# Reshaping a nanobody against the POTRA domain of DivIB

The surface that concerns us was the edge of a beta strand, a neighbouring helix and the loops around them. It belonged to the POTRA domain of DivIB, a cell division protein from Staphylococcus aureus, and it was covered by a nanobody of 121 residues. Every structure here, and every verdict on binding, came from computation rather than measurement.

The target: SKIAHVNINGNNHVSTSKINKVLGVKNDSRMYTFSKKNAINDLEENPLIKSVEIHKQLPNTLNVDITEN

The starting nanobody: EVQLVESGGRLVRTGGSLRLSCAASGDSVSNYVMGWFRQAPGKEREVVAEIHPIVNTYWHADFVKGRFTISRDNAKNTVYLQMNSLKPEDTAVYYCAARKDYEDPESYDHWGQGTQVTVSS

A model of the two together, with the target as the first chain:
Amino acid sequence: SKIAHVNINGNNHVSTSKINKVLGVKNDSRMYTFSKKNAINDLEENPLIKSVEIHKQLPNTLNVDITEN
Amino acid sequence: EVQLVESGGRLVRTGGSLRLSCAASGDSVSNYVMGWFRQAPGKEREVVAEIHPIVNTYWHADFVKGRFTISRDNAKNTVYLQMNSLKPEDTAVYYCAARKDYEDPESYDHWGQGTQVTVSS
């Protein structure tokens, strides 16, 4: 299934637009091929982010939980 | 220029539900980051939720997490805020706003006139 929704939570200082750009989800992105590990690693390069959890909510939603420093 | 009109605000009881609508004209909501804001008397306007173009990337402020849901219907050119488990603290004028994704995240420059939500005990 295509990723239809990305639910971003927990960011108060890091903008949702910046997180969205790093996630890189596009119209043709798929639930099965989306790499949670790569996305978490990329997001955690931001020094304002302490940790990231990503959960795939079938059929078509990514839940992205941000903890800021 | 996109023009925004909110509707659906009314008096509801604590624990109730309400859906706000933001009808857009002059341009498509799919070209914008759309946001819901609220302002209670004597308080600063605060962001409640955002929904982004392309993929429905959305964000909700912590104080409404799990209770409010933003959504978009491109065919009706309308953005919604579904408000559940309402509390007296949610009493405010609710505004719909739009910005381009490539602009600074705080640069909402298209605003509706607001719709009043009142939550009674």
């Amino acid at each position: 299934s295509k990723i239809a929704h990305v639910n971003i939570n927990g960011n108060n200082h890091v903008s949702t637009s910046k997180i969205n750009k790093v996630l890189g989800v596009k119209n043709d992105s798929r639930m099965y091929t989306f790499s949670k590990k790569n996305a978490i690693n990329d997001l955690e390069e931001n020094p304002l982010i302490k940790s990231v959890e990503i959960h795939k909510q079938l059929p078509n939603t990514l839940n992205v939980d941000i903890t800021e420093n | 220029e996109v023009q925004l009109v909110e509707s659906g605000g009314r008096l509801v009881r604590t624990g109730g539900s309400l859906r706000l609508s933001c009808a857009a004209s002059g341009d498509s909501v799919s070209n914008y980051v759309m946001g819901w804001f609220r302002q209670a008397p004597g308080k600063e306007r605060e962001v409640v939720a955002e929904i982004h173009p392309i993929v429905n990337t959305y964000w909700h402020a912590d104080f409404v997490k799990g209770r409010f849901t933003i959504s978009r219907d491109n065919a009706k050119n309308t953005v919604y805020l579904q408000m559940n488990s309402l509390k007296p603290e949610d009493t405010a004028v609710y505004y719909c706003a739009a910005r381009k994704d490539y602009e600074d995240p705080e640069s909402y420059d298209h605003w509706g006139q607001g719709t009043q939500v009142t939550v009674s005990s």

I'll number residues sequentially along each chain, without an antibody numbering scheme. At the start, the binder's CDR2 ran along the target's strand, while its CDR3 reached Ser15 and Ser17 at the beginning of the target's helix.

## H52L, Y58R and Y102D

Let's begin with three replacements made together. In CDR2, His52 rested against the target's Thr16 and Ser17. Tyr58 lay over target His5 and Asn7, with its backbone hydrogen-bonded to Val6 and Ile8 of the same strand. Tyr102, in CDR3, had no lasting contact.

Relative to the start, the trio was predicted to be highly beneficial for binding, and it was carried forward. Leu52 now met target Thr16 and Asn20, while Arg58 kept the backbone bonds and added a hydrogen bond to target Asn7. The binder's Asn56 lost its packing on target His5 and its bond to Val6. With all three changed at once, we cannot divide the credit from this design.

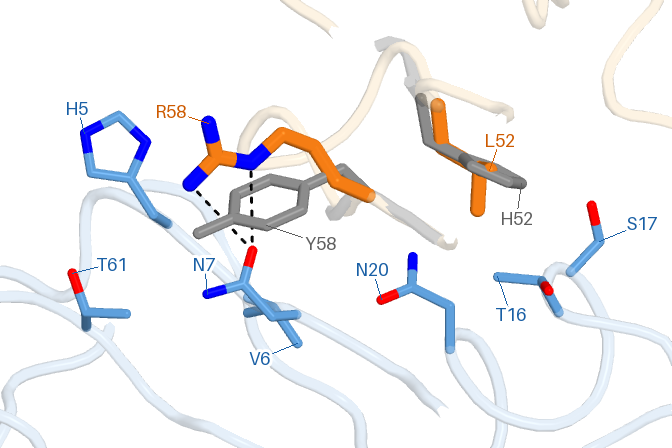
Y58R and H52L near target His5, Asn7, Thr16 and Asn20, with old side chains gray, new ones orange and target residues blue. Each close-up shows one of several predicted models, with close polar atoms joined by dashes; only those that persist from model to model count as bonds in the text.

## I54Y

Ile54, in CDR2, only grazed the target's Asn20 and Val25. The predicted effect of putting tyrosine there was weaker binding.

Tyr54 just reached target Asn27. The binder's Asn56 regained its bond to target Val6, but Val55 lost target Val25 and Arg99 lost target Ser17. Perhaps making room for the ring shifted the binder.

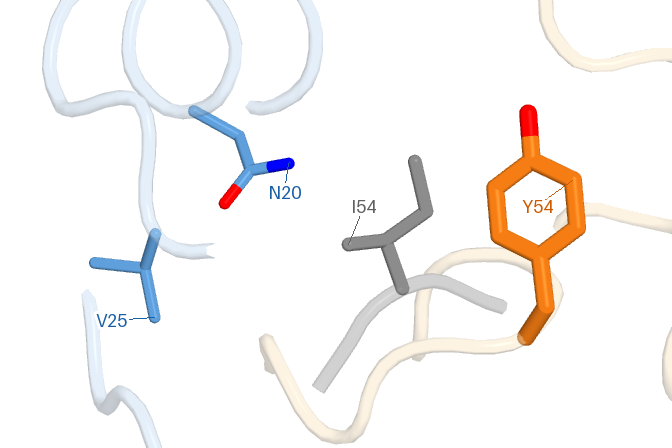
I54Y beside target Asn20 and Val25.

## T57Q

Now consider Thr57, which nestled against the target's Val6, Ile8 and Asn20 and hydrogen-bonded to that asparagine. With glutamine in its place, the modelled interaction was severely undermined.

No reliable binding arrangement emerged. My inference is that a short, branched side chain fitted between strand and helix where a longer one could not.

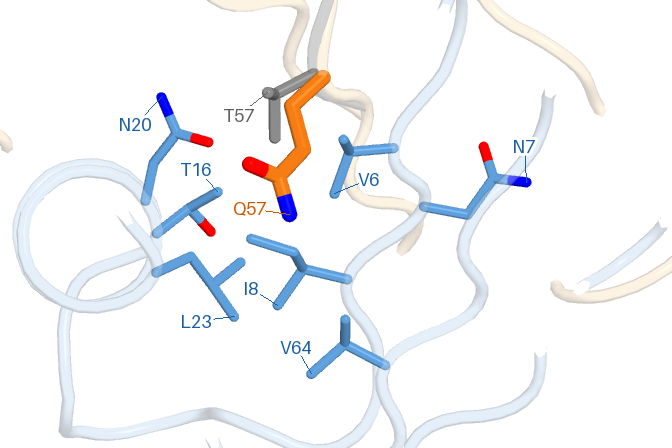
T57Q laid onto the earlier design's pose, among target Val6, Ile8 and Asn20.

## L52R

This design exchanged Leu52, which leaned on the target's Thr16 and Asn20, for arginine. The expected effect on the binder's hold: much looser.

Arg52 kept only Thr16. The binder's Trp59 lost its bond to the backbone of target Asn11, and its Arg99 and Asp101 both let go of target Ser17. New contacts, including a salt bridge from binder Glu103 to target Lys21, apparently could not make up for a long, charged side chain against the helix.

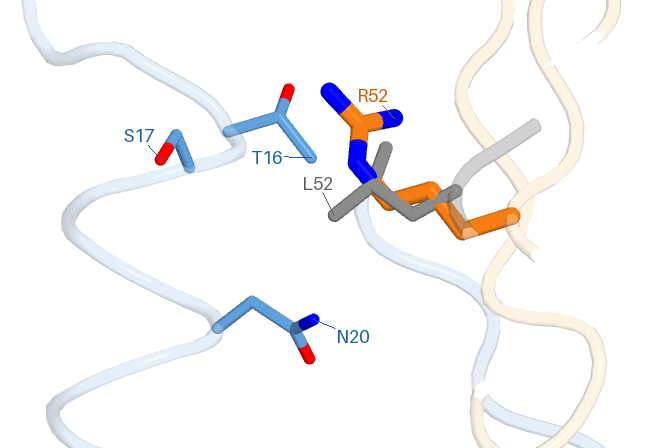
L52R facing target Thr16, Ser17 and Asn20.

## I54S, V55Y and R58T

Here three CDR2 residues changed. Ile54 had skimmed target Asn20 and Val25, Val55 had sat against target Ile3, Ala4, Val25 and Lys26, and Arg58 had bonded to target Val6, Asn7 and Ile8.

Predicted affinity stood far below that of the best design so far. The binder could not be placed with confidence, and no single replacement could be blamed.

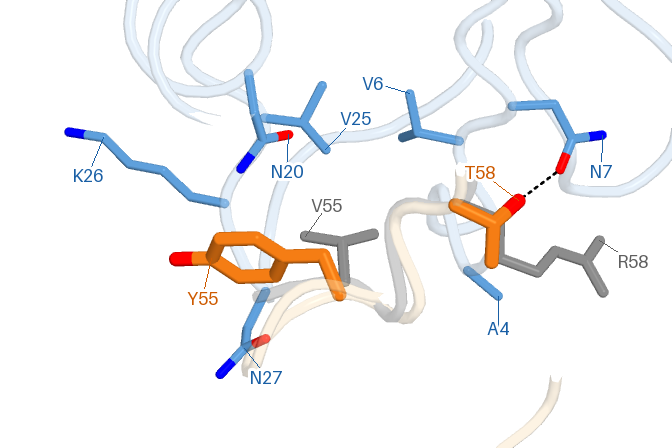
V55Y and R58T with target Ala4, Asn7, Val25 and Lys26.

## R99Y

Let's turn to CDR3, where Arg99 hydrogen-bonded to the target's Ser17. Tyrosine here was computed to be detrimental to binding, relative to the best design so far.

The ring only brushed Ser17. Tyrosine can donate a hydrogen bond, but its rigid ring probably could not place the donor where flexible arginine had.

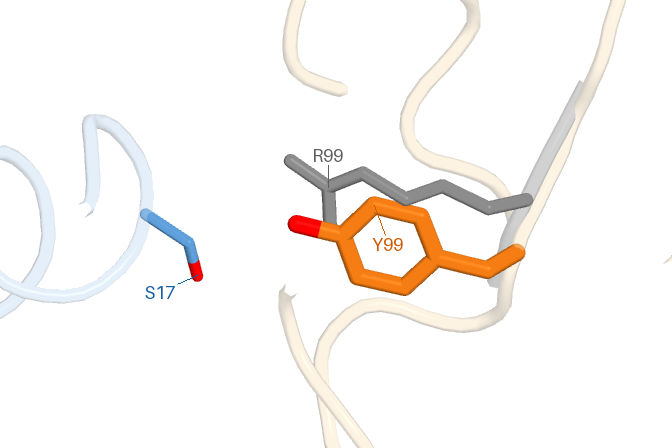
R99Y next to target Ser17.

## L52K

Back in CDR2, lysine replaced the leucine that touched target Thr16 and Asn20. The predicted effect was that binding got much weaker.

There was no trustworthy pose to inspect. Taken with arginine, though, this result suggested that the helix face tolerated a long, positive side chain poorly, perhaps because covering a charge means stripping away its water.

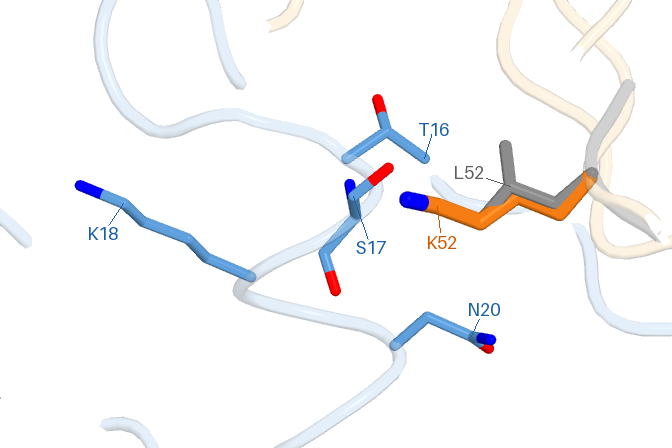
L52K laid onto the earlier design's pose, by target Thr16, Ser17, Lys18 and Asn20.

## I54L

Ile54, in glancing contact with target Asn20 and Val25, became its isomer leucine. Due to this replacement, the modelled interaction was reinforced, and this became the best design so far.

Leu54 itself had no persistent contact. The gains appeared in CDR3, where Glu103 formed a backbone hydrogen bond with target Ser15 and settled against target Lys18 and Lys21. Moving the side chain's branch away from the backbone may have let the binder seat differently.

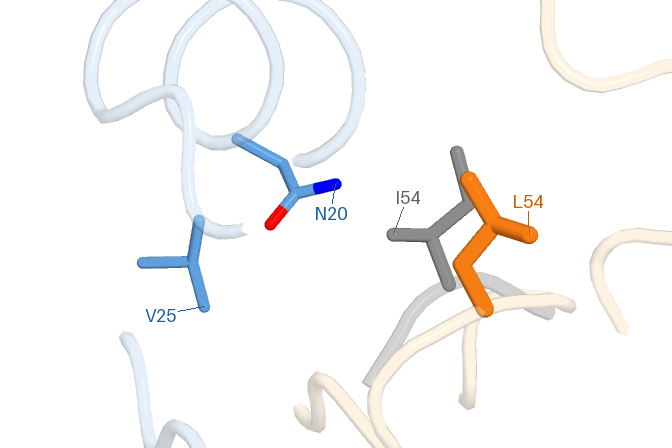
I54L near target Asn20 and Val25.

## D101L

The change here was to Asp101, a CDR3 hydrogen-bond partner of target Ser17, which became leucine. The computed hold on the target: far looser.

Leu101 scarcely reached Ser17, and the binder's Glu103 lost target Ser15 and Lys18. A leucine side chain cannot accept a hydrogen bond, so the loop plausibly lost an anchor.

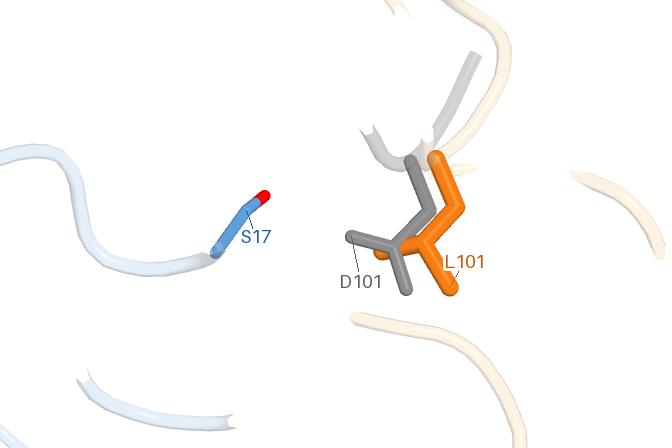
D101L beside target Ser17.

## E50D, R58H and D102N

This design altered both loops. Glu50 had lightly touched target Thr16, Arg58 had bonded to target Val6, Asn7 and Ile8, and Asp102 had grazed target Ser15 and Ser17.

Expected affinity afterwards stood far below that of the best design so far. Without a dependable pose, the contacts offered no explanation.

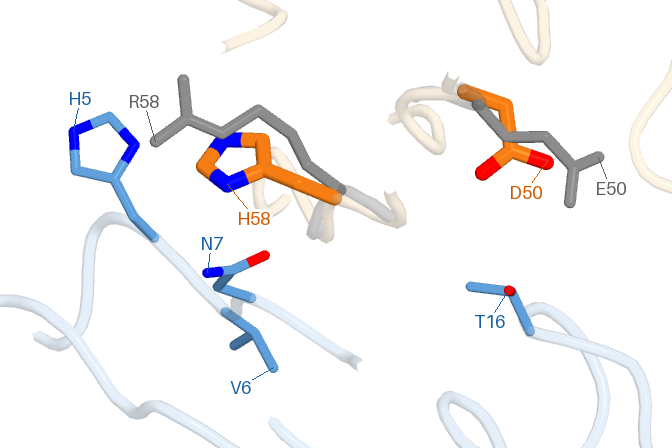
R58H and E50D with target His5, Val6, Asn7 and Thr16.

## D102N

What about D102N alone? It kept the shape but removed the charge of a residue at the fringe of target Ser15 and Ser17. It was predicted to be detrimental to binding.

Asn102 made no stable contact. The binder's Glu103 lost its bond to target Ser15 and its packing on Lys21, and binder Asp104 lost a salt bridge to target Lys18. The negative charge may have helped hold CDR3 near those lysines.

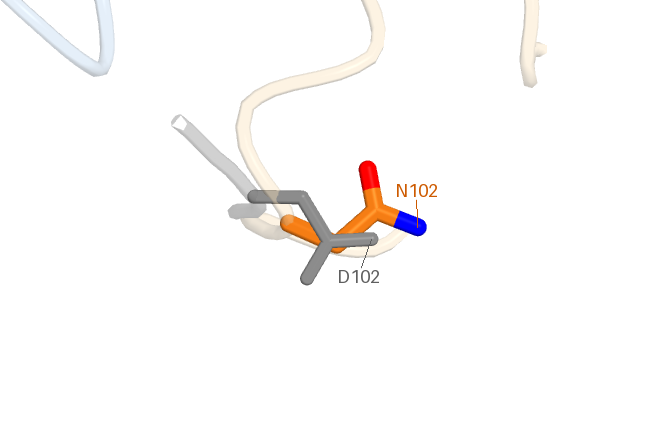
D102N, with no target residue close enough to be drawn.

## N56H

Asn56, in CDR2, made only faint contact with the target's Ala4, His5 and Val6. The computed effect of histidine was that binding got neither stronger nor weaker, so asparagine stayed.

His56 formed a backbone hydrogen bond with the backbone of target Val6. Such a bond needs no particular side chain, which may explain the indifference.

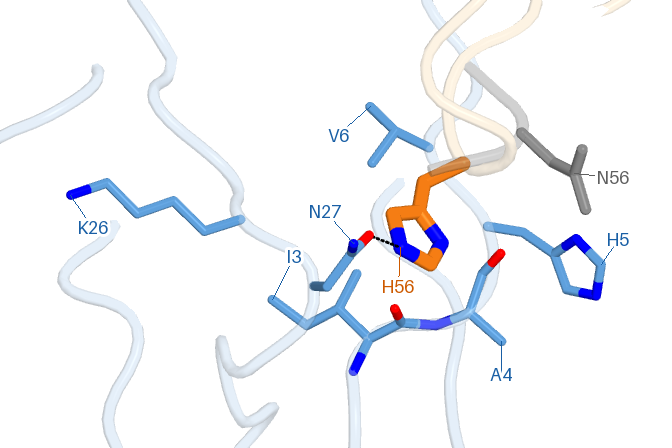
N56H alongside target Ala4, His5 and Val6.

## R99L

We return to Arg99 and its hydrogen bond to target Ser17. With leucine there, the predicted interaction was badly undermined.

Leu99 found no steady partner. The binder's Asp101 also lost Ser17, and its Glu103 lost the bond to target Ser15 and packing on Lys21. As with tyrosine, the long polar reach of arginine seemed to be missed.

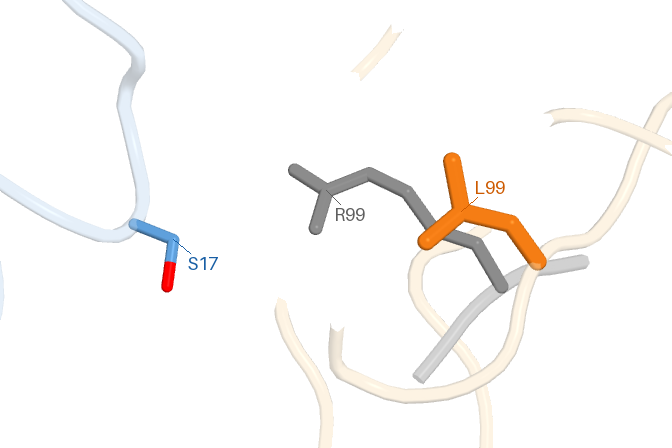
R99L near target Ser17.

## V55Y, D101E and D102I

These replacements involved Val55, which lay against target Val25, Lys26 and Asn27; Asp101, bonded to target Ser17; and Asp102, which skimmed target Ser15 and Ser17. The effect on the modelled hold: much looser.

Tyr55 kept those neighbours and bonded to the backbone of Asn27, and binder Glu106 gained a bond to target Ser15. However, Glu101 lacked the Ser17 bond, Ile102 had no lasting contact, and binder Glu103 lost contacts with target Ser15, Lys18 and Lys21. I suspect the CDR3 replacements, although this design did not isolate them.

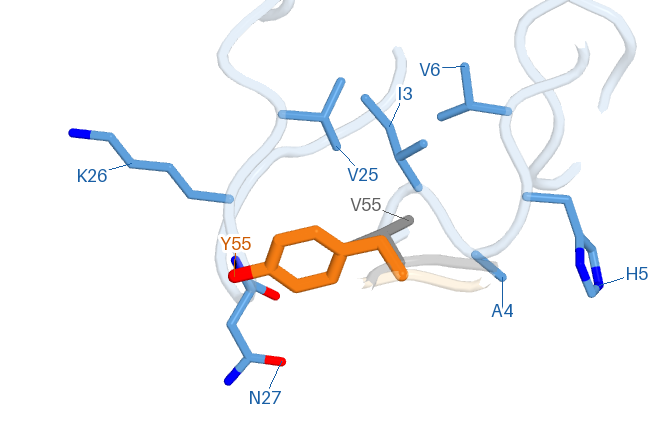
V55Y among target Ala4, Val25, Lys26 and Asn27.

## R58T

Arg58 paired its backbone with target Val6 and Ile8 and hydrogen-bonded to target Asn7. After replacement by threonine alone, predicted affinity stood above that of the best design so far, and Thr58 was carried forward.

Those bonds all survived, and the binder's Asn56 came to rest on target His5. Threonine favors beta strands, so it may have steadied the pairing while still offering Asn7 a polar partner.

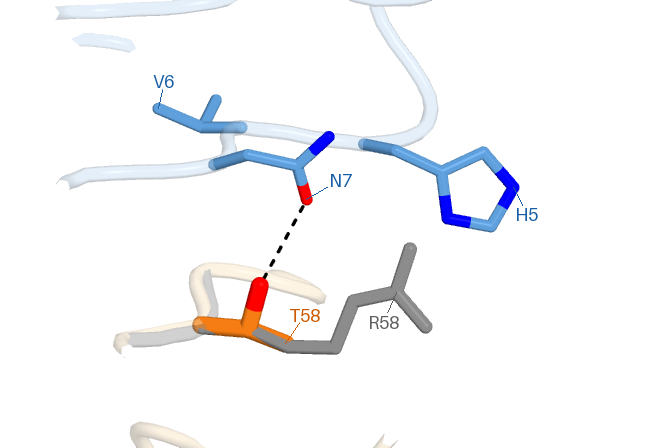
R58T across from target His5, Val6 and Asn7.

## T58I

Isoleucine, also branched next to the backbone, then replaced that threonine, the partner of target Val6, Asn7 and Ile8. Relative to the best design so far, it was computed to be detrimental to binding.

The backbone pairing remained, but Ile58 merely leaned on Asn7, and binder Asp104 lost its salt bridge to target Lys18. Branching apparently was not enough without the hydroxyl.

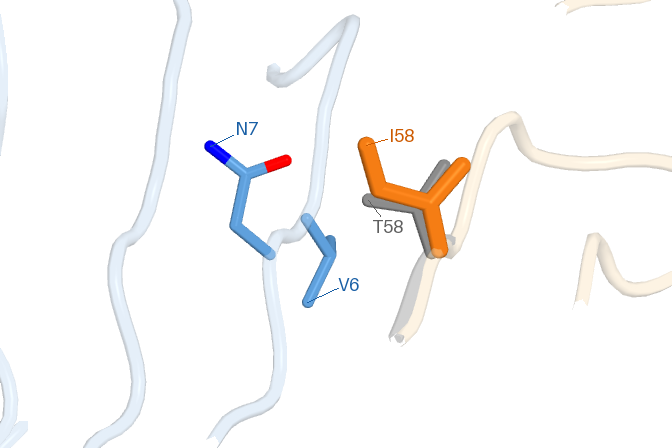
T58I beside target Val6 and Asn7.

## D102N alongside Thr58

Asp102, earlier seen brushing target Ser15 and Ser17, again became asparagine, now with Thr58 present. The predicted effect was much weaker binding.

Asn102 had no consistent contact. Binder Glu103 gained contact with target Ser17, but binder Asp104 again lost target Lys18. That repetition supported an indirect role for the charge at position 102.

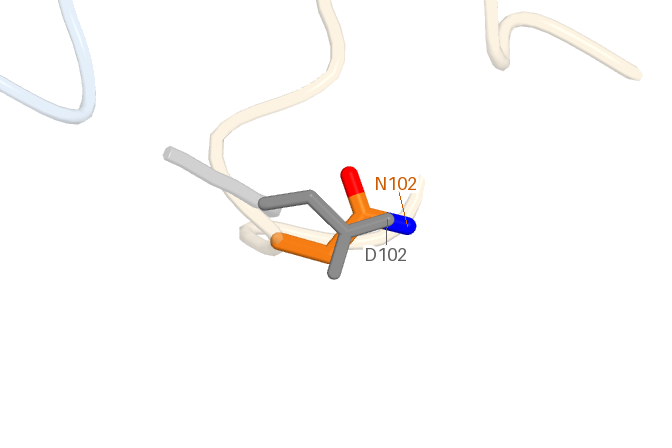
D102N, with no target residue near enough to appear.

## The design with H52L, I54L, Y58T and Y102D

The best design overall was the one produced by R58T. It was predicted to bind far better than the start, with a confidently modelled interface.

Its sequence: EVQLVESGGRLVRTGGSLRLSCAASGDSVSNYVMGWFRQAPGKEREVVAEILPLVNTTWHADFVKGRFTISRDNAKNTVYLQMNSLKPEDTAVYYCAARKDDEDPESYDHWGQGTQVTVSS

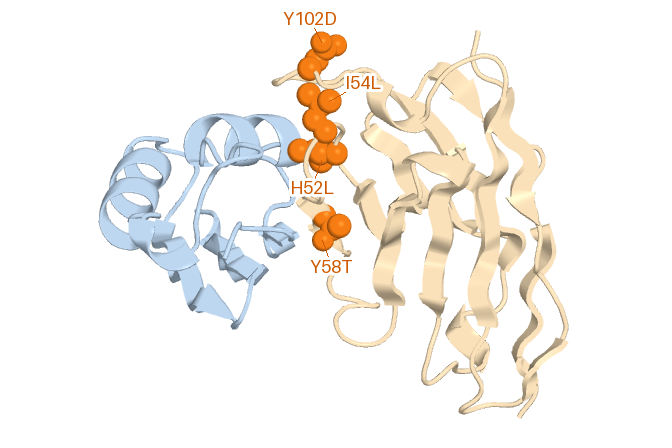
The whole complex, with the target pale blue, the binder pale orange and the side chains changed by H52L, I54L, Y58T and Y102D as orange spheres.

So what did this target want? Along its strand, the predictions favored backbone pairing with CDR2, with a compact threonine at binder position 57 and another at 58 to hydrogen-bond to target Asn7. They favored leucine at 52 against the helix, and leucine at 54. The binder's Val55, Trp59 and Lys65 also carried contacts, though none was varied alone, and position 56 accepted asparagine or histidine.

At the helix, the predictions favored a polar, largely acidic CDR3: Arg99 and Asp101 bonding to target Ser17, Glu103 and Asp104 pairing with target Lys21 and Lys18, and Asp102 in support. They argued against a long positive side chain at 52, tyrosine at 54, glutamine at 57, isoleucine at 58, hydrophobic replacements at 99 or 101, and losing the charge at 102, even though that residue hardly touched the target.